# Fitting an antibody to HigB

Our target is the endoribonuclease HigB from cyanobacteria (Cyanophyceae). The binding site takes in a loop containing a proline and a glycine, helical stretches bearing charged side chains, and part of a strand.

The target sequence: MIQTFKSKALQNLFRENFNKGVPANLEKKIRIRLEVIDSALIVDDIRLPGYDLHELKGDRKGTWSIKVSGTWRITFKFEDGDAYDVNLEDYH

The starting antibody Fv: VH: EVQLVQSGAEVKKPGASVKVSCKASGYTFTDYQYHWVRQAPGQGLEWIGYIYPPDGVATYRRKFQGRVTMTADTSTSTVYMELSSLRSEDTAVYYCARNDDDNMGFAYWGQGTLVTVSS VL: DVQVTQSPSSLSASVGDRVTITCRSSQSLLALYAELSLSWYLHKPGKAPQLLIYEASNRASGVPDRFSGSGSGTDFTLTISSLQPEDFATYYCQQIYGKSVTFGQGTKVEIK

Here is the predicted structure of the unmutated complex.
């Protein structure tokens, strides 16, 4: 389950069903990805077609990344079936 | 130019294995997922599985679990699909396909590889 | 796995006809966003499949504007507004859901 967000925009979208600060053209893709992260029991449950799941390297080791579209990513930490620090990043 | 070039046709006996290659060119190999799809004579399209080369982890349709292995070689920009314990119903054209840049549609396909399984 | 059912299985039509093909996916929590992973393909014998529509309604690069897609939730439609000679082929919808990709059984469009 998602426990914490780093992105207030993602928190509003997922907890309150209210979009403020998420690009409108990405909203549907982001909603479904948050549902997948929330329902995951192990990080492998998030390895889906088109998600490009991988663990970040270096200073960000322990953080996972999935693709939304283009350069946009959702990042999170994952431990014992729970996701933390869920964030929306643009790798531009 | 984006290209996926597959290995040539194969004729196999029941119980053998076949390994089909799909060589990518014209783009960054590791940015994409590679799917395998087959079509048996008179049948529709059937998805087999996919691999994301940077991860090296493949996902297989349950029907093929235990008989299929997908691998990637980043040094040669090539993905492989190996199907074991072949049966006559495995006779098909096998395609590799790559997703589009910003969506999950399979925009690029290899030319297909005919695999014939006959006694 | 998502069940994906096309209708009809085949049809006969003439050049210039309007053709409609439907695709229905099974319902689940993720089916609310099924349009994000719903694609349509054209397939002719001896050739690789060709992507026509992605994300339910977007034409792929180089696809003529006589092809259009619509729908959301569980029901999707491919429309060919004026059938051309090169459009006689088998059409497949494709749904990605969970870890699996599923093609519909196909719709063969034949010349009348």
């Amino acid at each position: 389950m998602i426990q914490t967000f780093k992105s207030k925009a993602l928190q509003n979208l997922f907890r309150e069903n209210f979009n403020k600060g998420v690009p409108a053209n990405l909203e549907k893709k982001i909603r479904i990805r948050l549902e997948v992260i929330d329902s995951a029991l192990i990080v492998d449950d998030i390895r889906l077609p088109g998600y490009d799941l991988h663990e970040l390297k270096g200073d960000r080791k322990g953080t996972w990344s999935i693709k939304v579209s283009g350069t946009w990513r959702i990042t999170f930490k994952f431990e014992d079936g729970d996701a933390y620090d869920v964030n929306l990043e643009d790798y531009h | 130019e984006v290209q996926l070039v597959q290995s040539g046709a194969e004729v196999k006996k029941p119980g053998a294995s076949v390994k089909v290659s799909c060589k990518a060119s014209g783009y960054t190999f590791t940015d994409y997922q590679y799917h395998w799809v087959r079509q048996a004579p008179g049948q529709g399209l059937e998805w087999i599985g996919y691999i994301y080369p940077p991860d090296g982890v493949a996902t297989y349709r349950r029907k093929f679990q235990g008989r299929v292995t997908m691998t990637a070689d980043t040094s040669t920009s090539t993905v492989y699909m190996e199907l074991s314990s072949l049966r006559s119903e495995d006779t098909a054209v096998y395609y590799c396909a790559r997703n589009d840049d910003d969506n999950m549609g399979f925009a690029y396909w290899g030319q297909g590889t005919l695999v014939t399984v006959s006694s | 796995d998502v069940q994906v059912t096309q209708s009809p299985s085949s049809l006969s039509a003439s050049v210039g006809d309007r053709v409609t093909i439907t695709c229905r996916s099974s319902q689940s929590l993720l089916a609310l966003y099924a349009e994000l992973s719903l694609s349509w393909y054209l397939h002719k014998p001896g050739k690789a499949p060709q992507l026509l529509i992605y994300e339910a309604s977007n034409r792929a690069s180089g696809v003529p504007d006589r092809f259009s897609g619509s729908g959301s939730g569980t029901d999707f439609t491919l429309t060919i507004s004026s059938l051309q000679p090169e459009d006689f082929a088998t059409y497949y919808c494709q749904q990605i859901y969970g870890k699996s990709v599923t093609f519909g059984q196909g719709t063969k469009v034949e010349i009348k």

All structures and binding effects here come from computation, not from measurement. Antibody residues carry H: for the heavy chain or L: for the light chain and are numbered sequentially along each chain. Target residues have no prefix.

In the starting model, H:Q33, H:Y50 and L:I96 gather around P49 of the target loop. Salt bridges join H:D55 to R47, L:E55 to K29 and L:K99 to D44. Each variant is compared with the parent sequence, meaning the best design up to that point.

## The third CDR loops

Does L:G98V help or harm predicted binding? It harms it. This CDR-L3 glycine only grazes L48 and P49, and valine does no more, so the contacts don't explain the loss. Perhaps the loop needs glycine's backbone freedom.

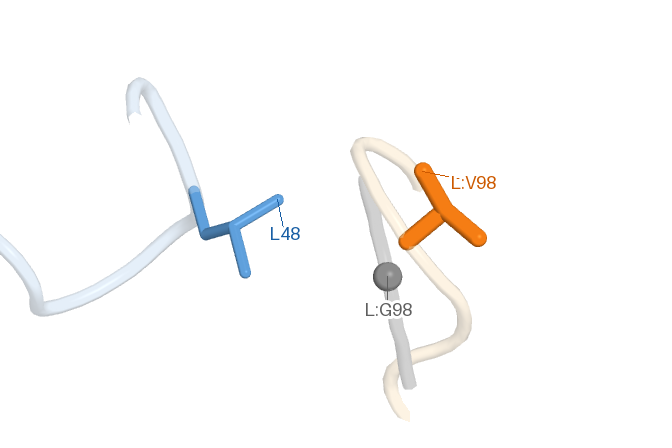
L:G98V near L48, with the old side chain in gray, the new one in orange and the target in blue. These views use one predicted model apiece and draw its polar contacts as dashes; the text counts only contacts that most of the models share.

Is the antibody expected to bind more weakly or more strongly with H:D102T? More strongly. In CDR-H3, threonine keeps the aspartate's backbone hydrogen bond to K29 but gives up its bond to the backbone of G70. Neighboring H:D101 now pairs with G70, backbone to backbone, which suggests that a neutral side chain lets the loop settle better. H:D102T joins the parent sequence.

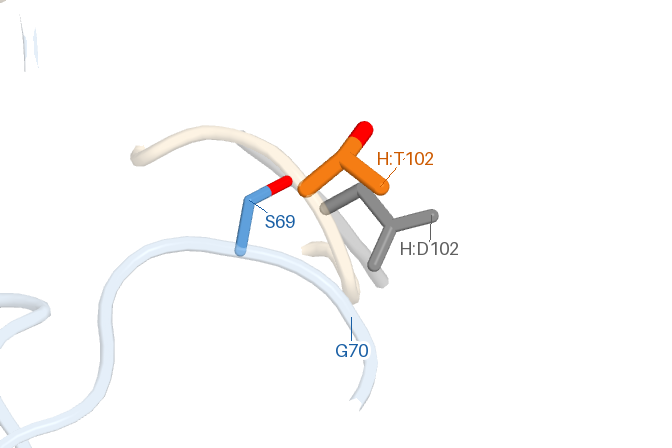
H:D102T beside S69 and G70.

Is modelled binding worse or better with L:K99P? Much worse. The CDR-L3 lysine forms a salt bridge with D44, hydrogen bonds to its backbone and rests against L48. Proline keeps only the L48 contact. Elsewhere, L:E35 loses a salt bridge to K28, while H:Y50 gains a hydrogen bond to the R47 backbone and L:L32 meets K28 and I32. Those gains apparently cannot make up for the lost charge pairing.

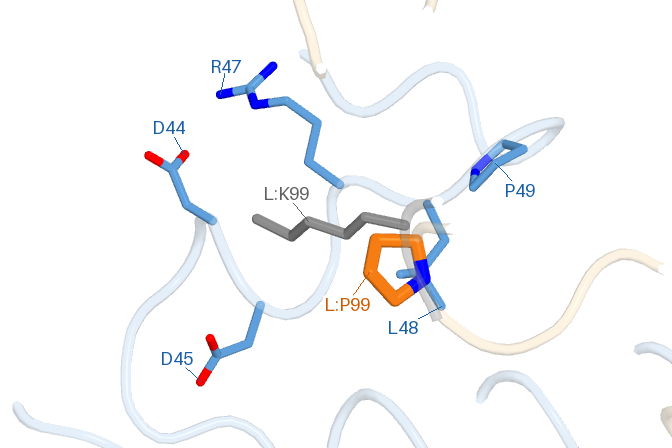
L:K99P with D44, R47 and L48.

Does the pair H:T102D/L:K99H help or harm? It harms predicted binding badly. The restored aspartate bonds to S69 and the G70 backbone, but H:D101 loses its own link to G70. Histidine lies against D45 and L48 and bonds to the R47 backbone, abandoning D44. Both replacements may contribute to the drop.

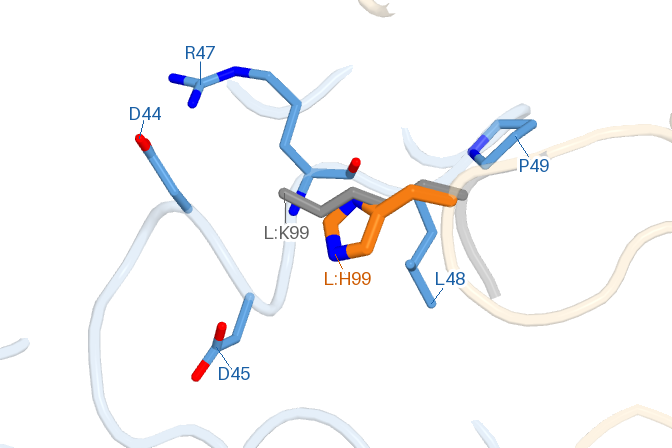
L:K99H with D44, D45, R47 and L48.

## Around the target's D44 to D52 stretch

Weaker or stronger: the antibody with H:V57D? Far weaker, by prediction. This CDR-H2 valine leans on R47, so an aspartate might look like a natural partner. Yet the variant has no reliably modelled binding position. One possibility is that this spot needs nonpolar contact with the arginine's long side chain.

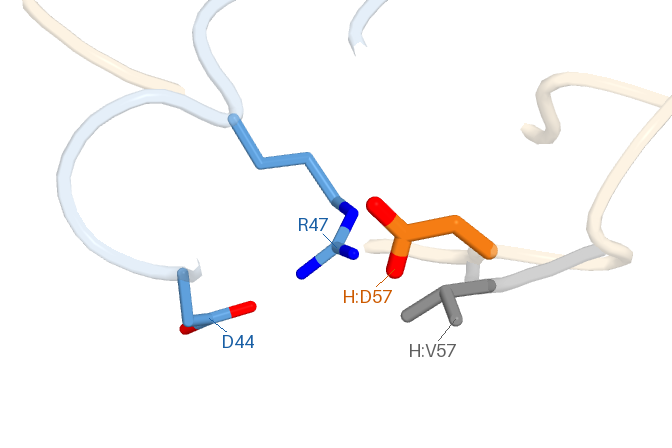
H:V57D near D44 and R47, with the variant laid onto the parent's pose.

Is computed binding worse or better with H:Y50V/H:V57D? Much worse. In the parent, the tyrosine sits against P49 and the valine against R47, while the variant's placement is uncertain. Removing an aromatic ring from beside a proline could be costly, but H:V57D already causes a large drop alone, so we cannot judge H:Y50V separately.

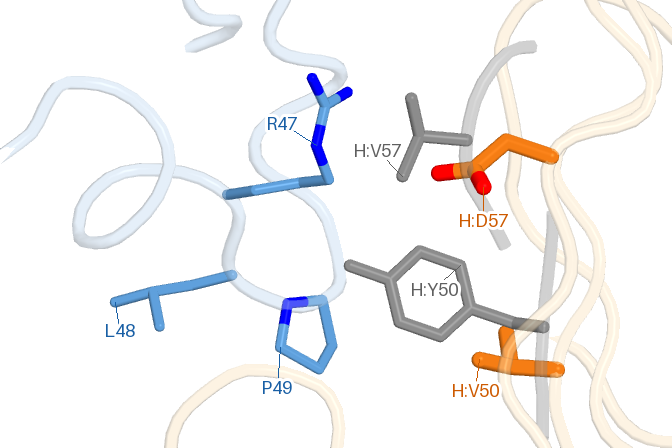
H:Y50V/H:V57D with R47, L48 and P49.

Does L:K99F help or harm the modelled interaction? It harms it greatly. Phenylalanine spreads across D45, R47 and L48, but its ring can supply neither the salt bridge nor the hydrogen bond that lysine makes with D44. Broader packing seems a poor trade here.

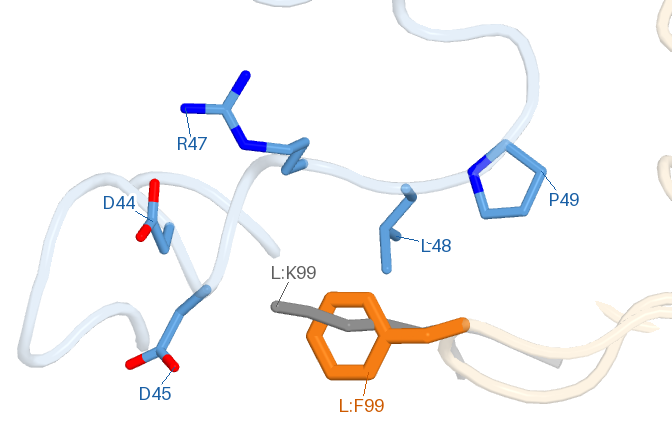
L:K99F alongside D44, D45, R47 and L48.

Should we expect weaker or stronger binding with L:K99I? Far weaker. The model cannot place this variant with confidence, so there are no new contacts to interpret. Chemically, a short, branched hydrocarbon has no means of replacing lysine's polar bonds to D44.

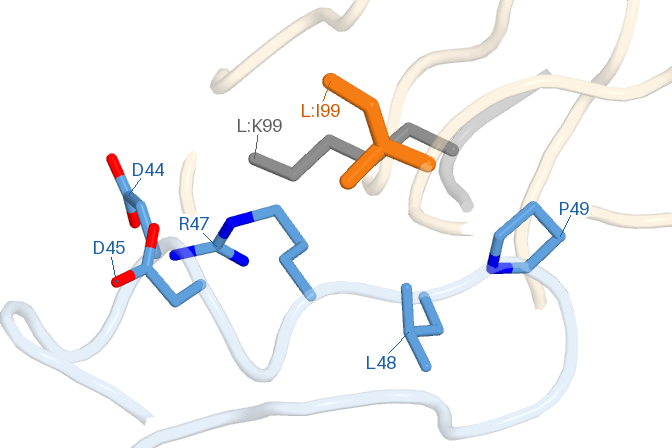
L:K99I near D44 and L48.

Is predicted binding worse or better with H:Q33K/H:V57Y? Much worse. The CDR-H1 glutamine touches P49 and hydrogen bonds to D52 and the G50 backbone, while H:V57 lies against R47. No dependable structure emerges for the variant. Lysine might upset the hydrogen bonding, or tyrosine might crowd R47, but their effects cannot be separated.

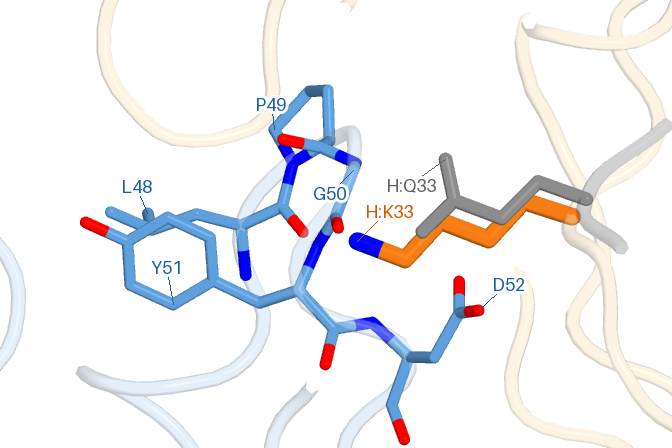
H:Q33K near P49, G50 and D52, with the variant superimposed on the parent's pose.

Does L:K99Y help or harm? It harms computed binding severely. Tyrosine contacts D45, R47 and L48 and hydrogen bonds to the D45 backbone. However, the bonds to D44 disappear, and H:D55 loses its packing against R47. A new hydrogen bond nearby does not appear to substitute for the charge pair.

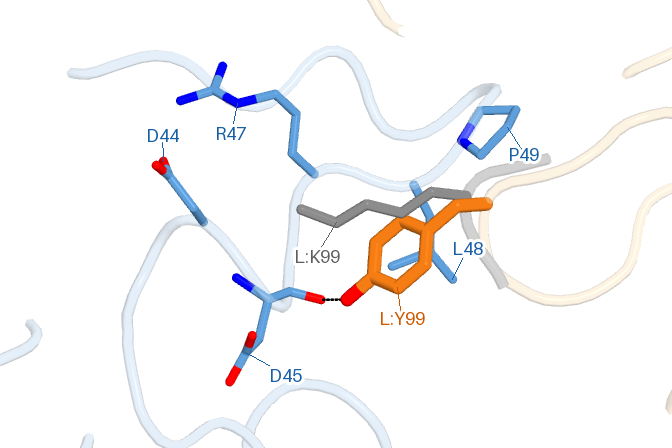
L:K99Y with D44, D45, R47 and L48.

## Near the target's charged side chains

Weaker or stronger: the antibody with H:D100S? Neither, as predicted binding stays about the same. Aspartate and serine both merely brush K67, so this CDR-H3 side chain probably contributes little to the interface. The parent sequence keeps its aspartate.

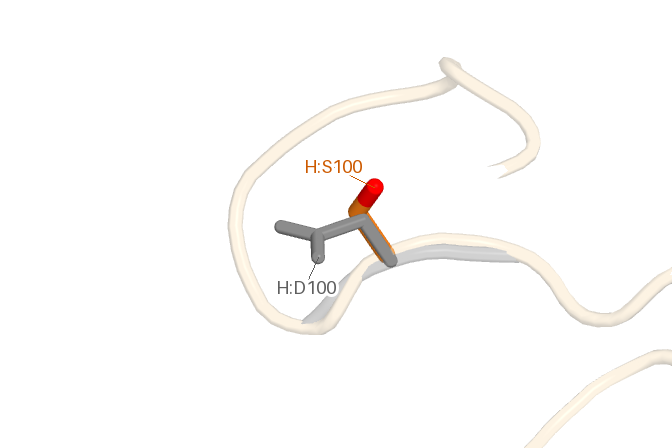
H:D100S, with no target residue close enough to be drawn.

Is modelled binding worse or better with L:L36V? Worse. The CDR-L1 leucine rests on K28 in a target helix, and valine, one carbon shorter, hardly reaches it. Lysine has a long nonpolar stem beneath its charge, and leucine's extra length seems useful for covering it.

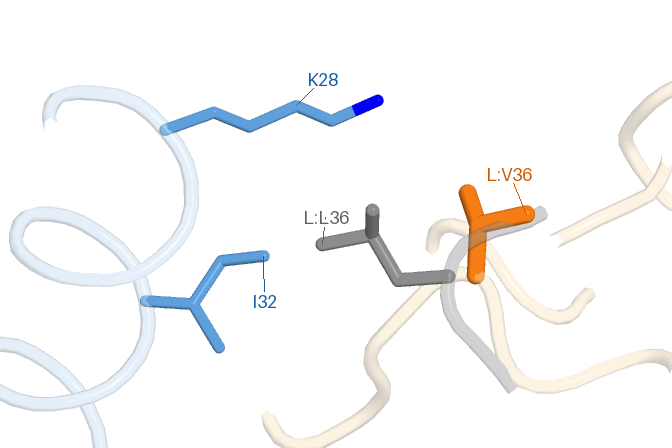
L:L36V facing K28 and I32.

Does L:Y33R/L:K99R help or harm predicted binding? It harms it greatly. In the parent, the tyrosine covers I32 and the lysine holds D44, whereas the variant has no trustworthy pose. Arginine preserves the charge at L:99 but changes its shape, and at L:33 it brings charge to a hydrophobic contact. Either could be responsible.

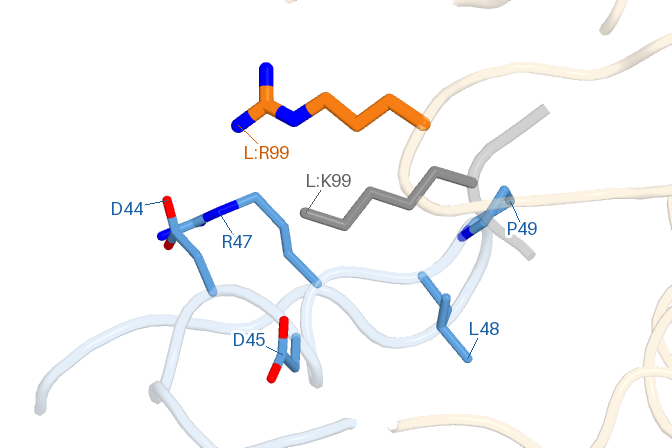
L:K99R near D44 and L48.

Is binding expected to be weaker or stronger with H:D55R? Far weaker. The CDR-H2 aspartate lies against R47 and forms a salt bridge with it. The variant's geometry is uncertain, but turning an attractive pair into neighboring positive charges is a plausible cause.

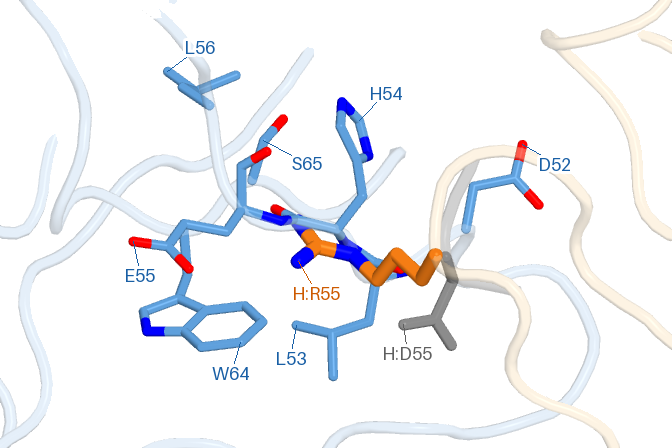
H:D55R near D52, H54 and W64, with the variant laid onto the parent's pose.

## The heavy chain over the target's loops

Is computed binding worse or better with H:Q33E/H:P54L? Better. Glutamate keeps glutamine's contact with P49 and its bond to the G50 backbone. It also nestles against G50 and D52 and bonds to the D52 backbone, although this puts like charges close together. Leucine reaches the target's H54, where proline had no consistent contact.

Elsewhere, L:Y33 picks up R31, while packing is lost between H:D55 and R47 and between H:M104 and G50. The added contacts may outweigh the repulsion, but neither replacement can claim the gain alone. Both enter the parent sequence.

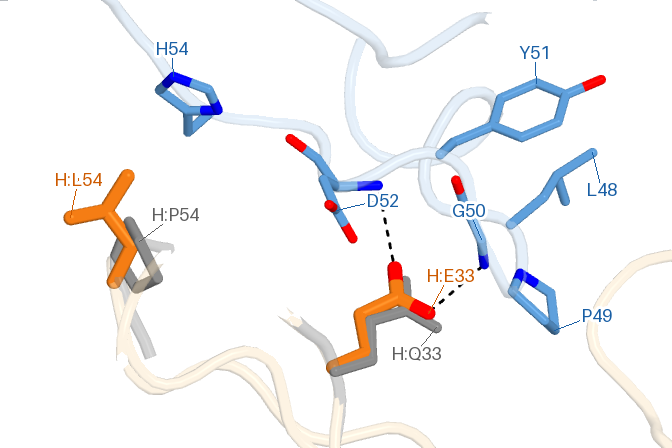
H:Q33E/H:P54L with P49, G50, D52 and H54.

Does H:N99M help or harm modelled binding? It helps. The CDR-H3 asparagine makes no lasting contact with the target, whereas methionine reaches P49 and G50. L:V101 also meets P49, although H:E33 stops packing against D52 and H:Y52 against L53. A flexible, nonpolar side chain probably suits the proline ring and the exposed surface at the glycine. This replacement is carried forward.

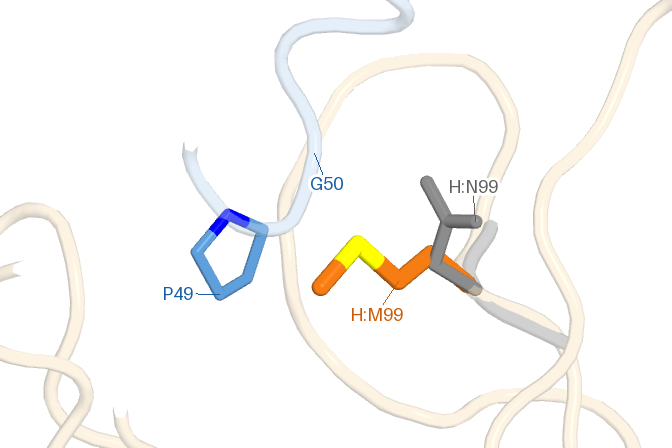
H:N99M beside P49 and G50.

Weaker or stronger: the antibody with H:T102S/H:N103H? Neither, as the prediction is essentially unchanged. Serine keeps the hydrogen bonds that threonine now makes to K29 and S69, likely because they come from the antibody's backbone. Neither asparagine nor histidine at H:103 steadily engages the target. The parent sequence stays as it is.

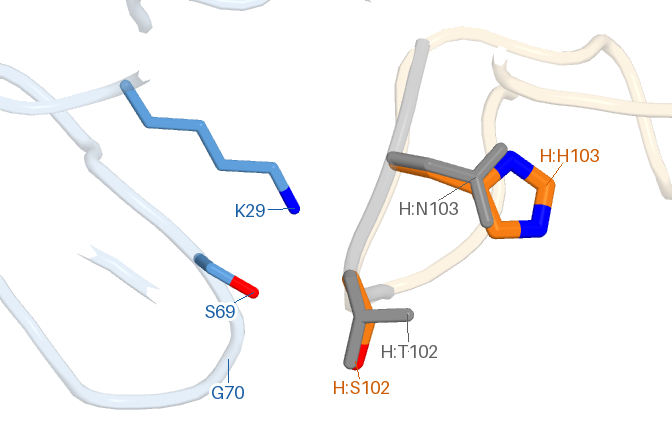
H:T102S/H:N103H with K29, S69 and G70.

## The whole interface

The best design carries H:Q33E/H:P54L/H:N99M/H:D102T and an unchanged light chain. It is predicted to bind far better than the starting antibody, and its interface is modelled with confidence.

Its sequence: VH: EVQLVQSGAEVKKPGASVKVSCKASGYTFTDYEYHWVRQAPGQGLEWIGYIYPLDGVATYRRKFQGRVTMTADTSTSTVYMELSSLRSEDTAVYYCARMDDTNMGFAYWGQGTLVTVSS VL: DVQVTQSPSSLSASVGDRVTITCRSSQSLLALYAELSLSWYLHKPGKAPQLLIYEASNRASGVPDRFSGSGSGTDFTLTISSLQPEDFATYYCQQIYGKSVTFGQGTKVEIK

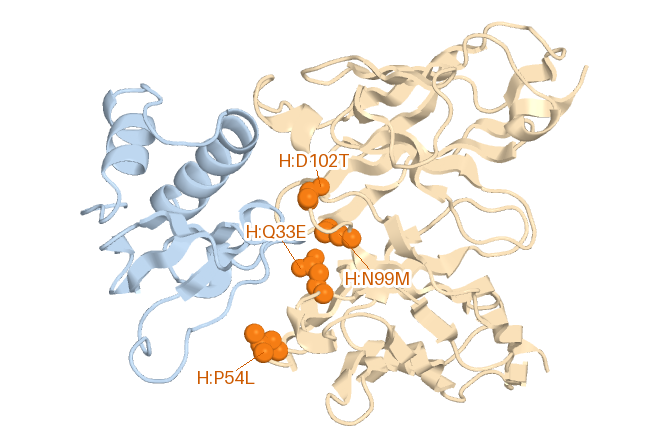
The final complex, with HigB in pale blue, the antibody in pale orange and the side chains that differ from the start as orange spheres.

The predictions favor a binder that surrounds P49 and G50 with nonpolar surface, supplied here by H:Y50, H:M99, L:I96 and L:V101. They also favor glutamate at H:33, bonding to the G50 backbone, together with leucine at H:54 against the target's H54. At H:102, a small neutral side chain such as threonine appears to suit the backbone bonding around S69 and G70. On the helix, L:Y33 covers R31 and I32, leucine is preferred to valine at L:36, and L:E35 and L:E55 pair with K28 and K29.

Above all, the predictions favor keeping lysine at L:99 for D44, and aspartate at H:55 and valine at H:57 for R47. They argue against trading that lysine for an uncharged side chain, reversing the charge at H:55, putting aspartate at H:57 or replacing the glycine at L:98 with valine.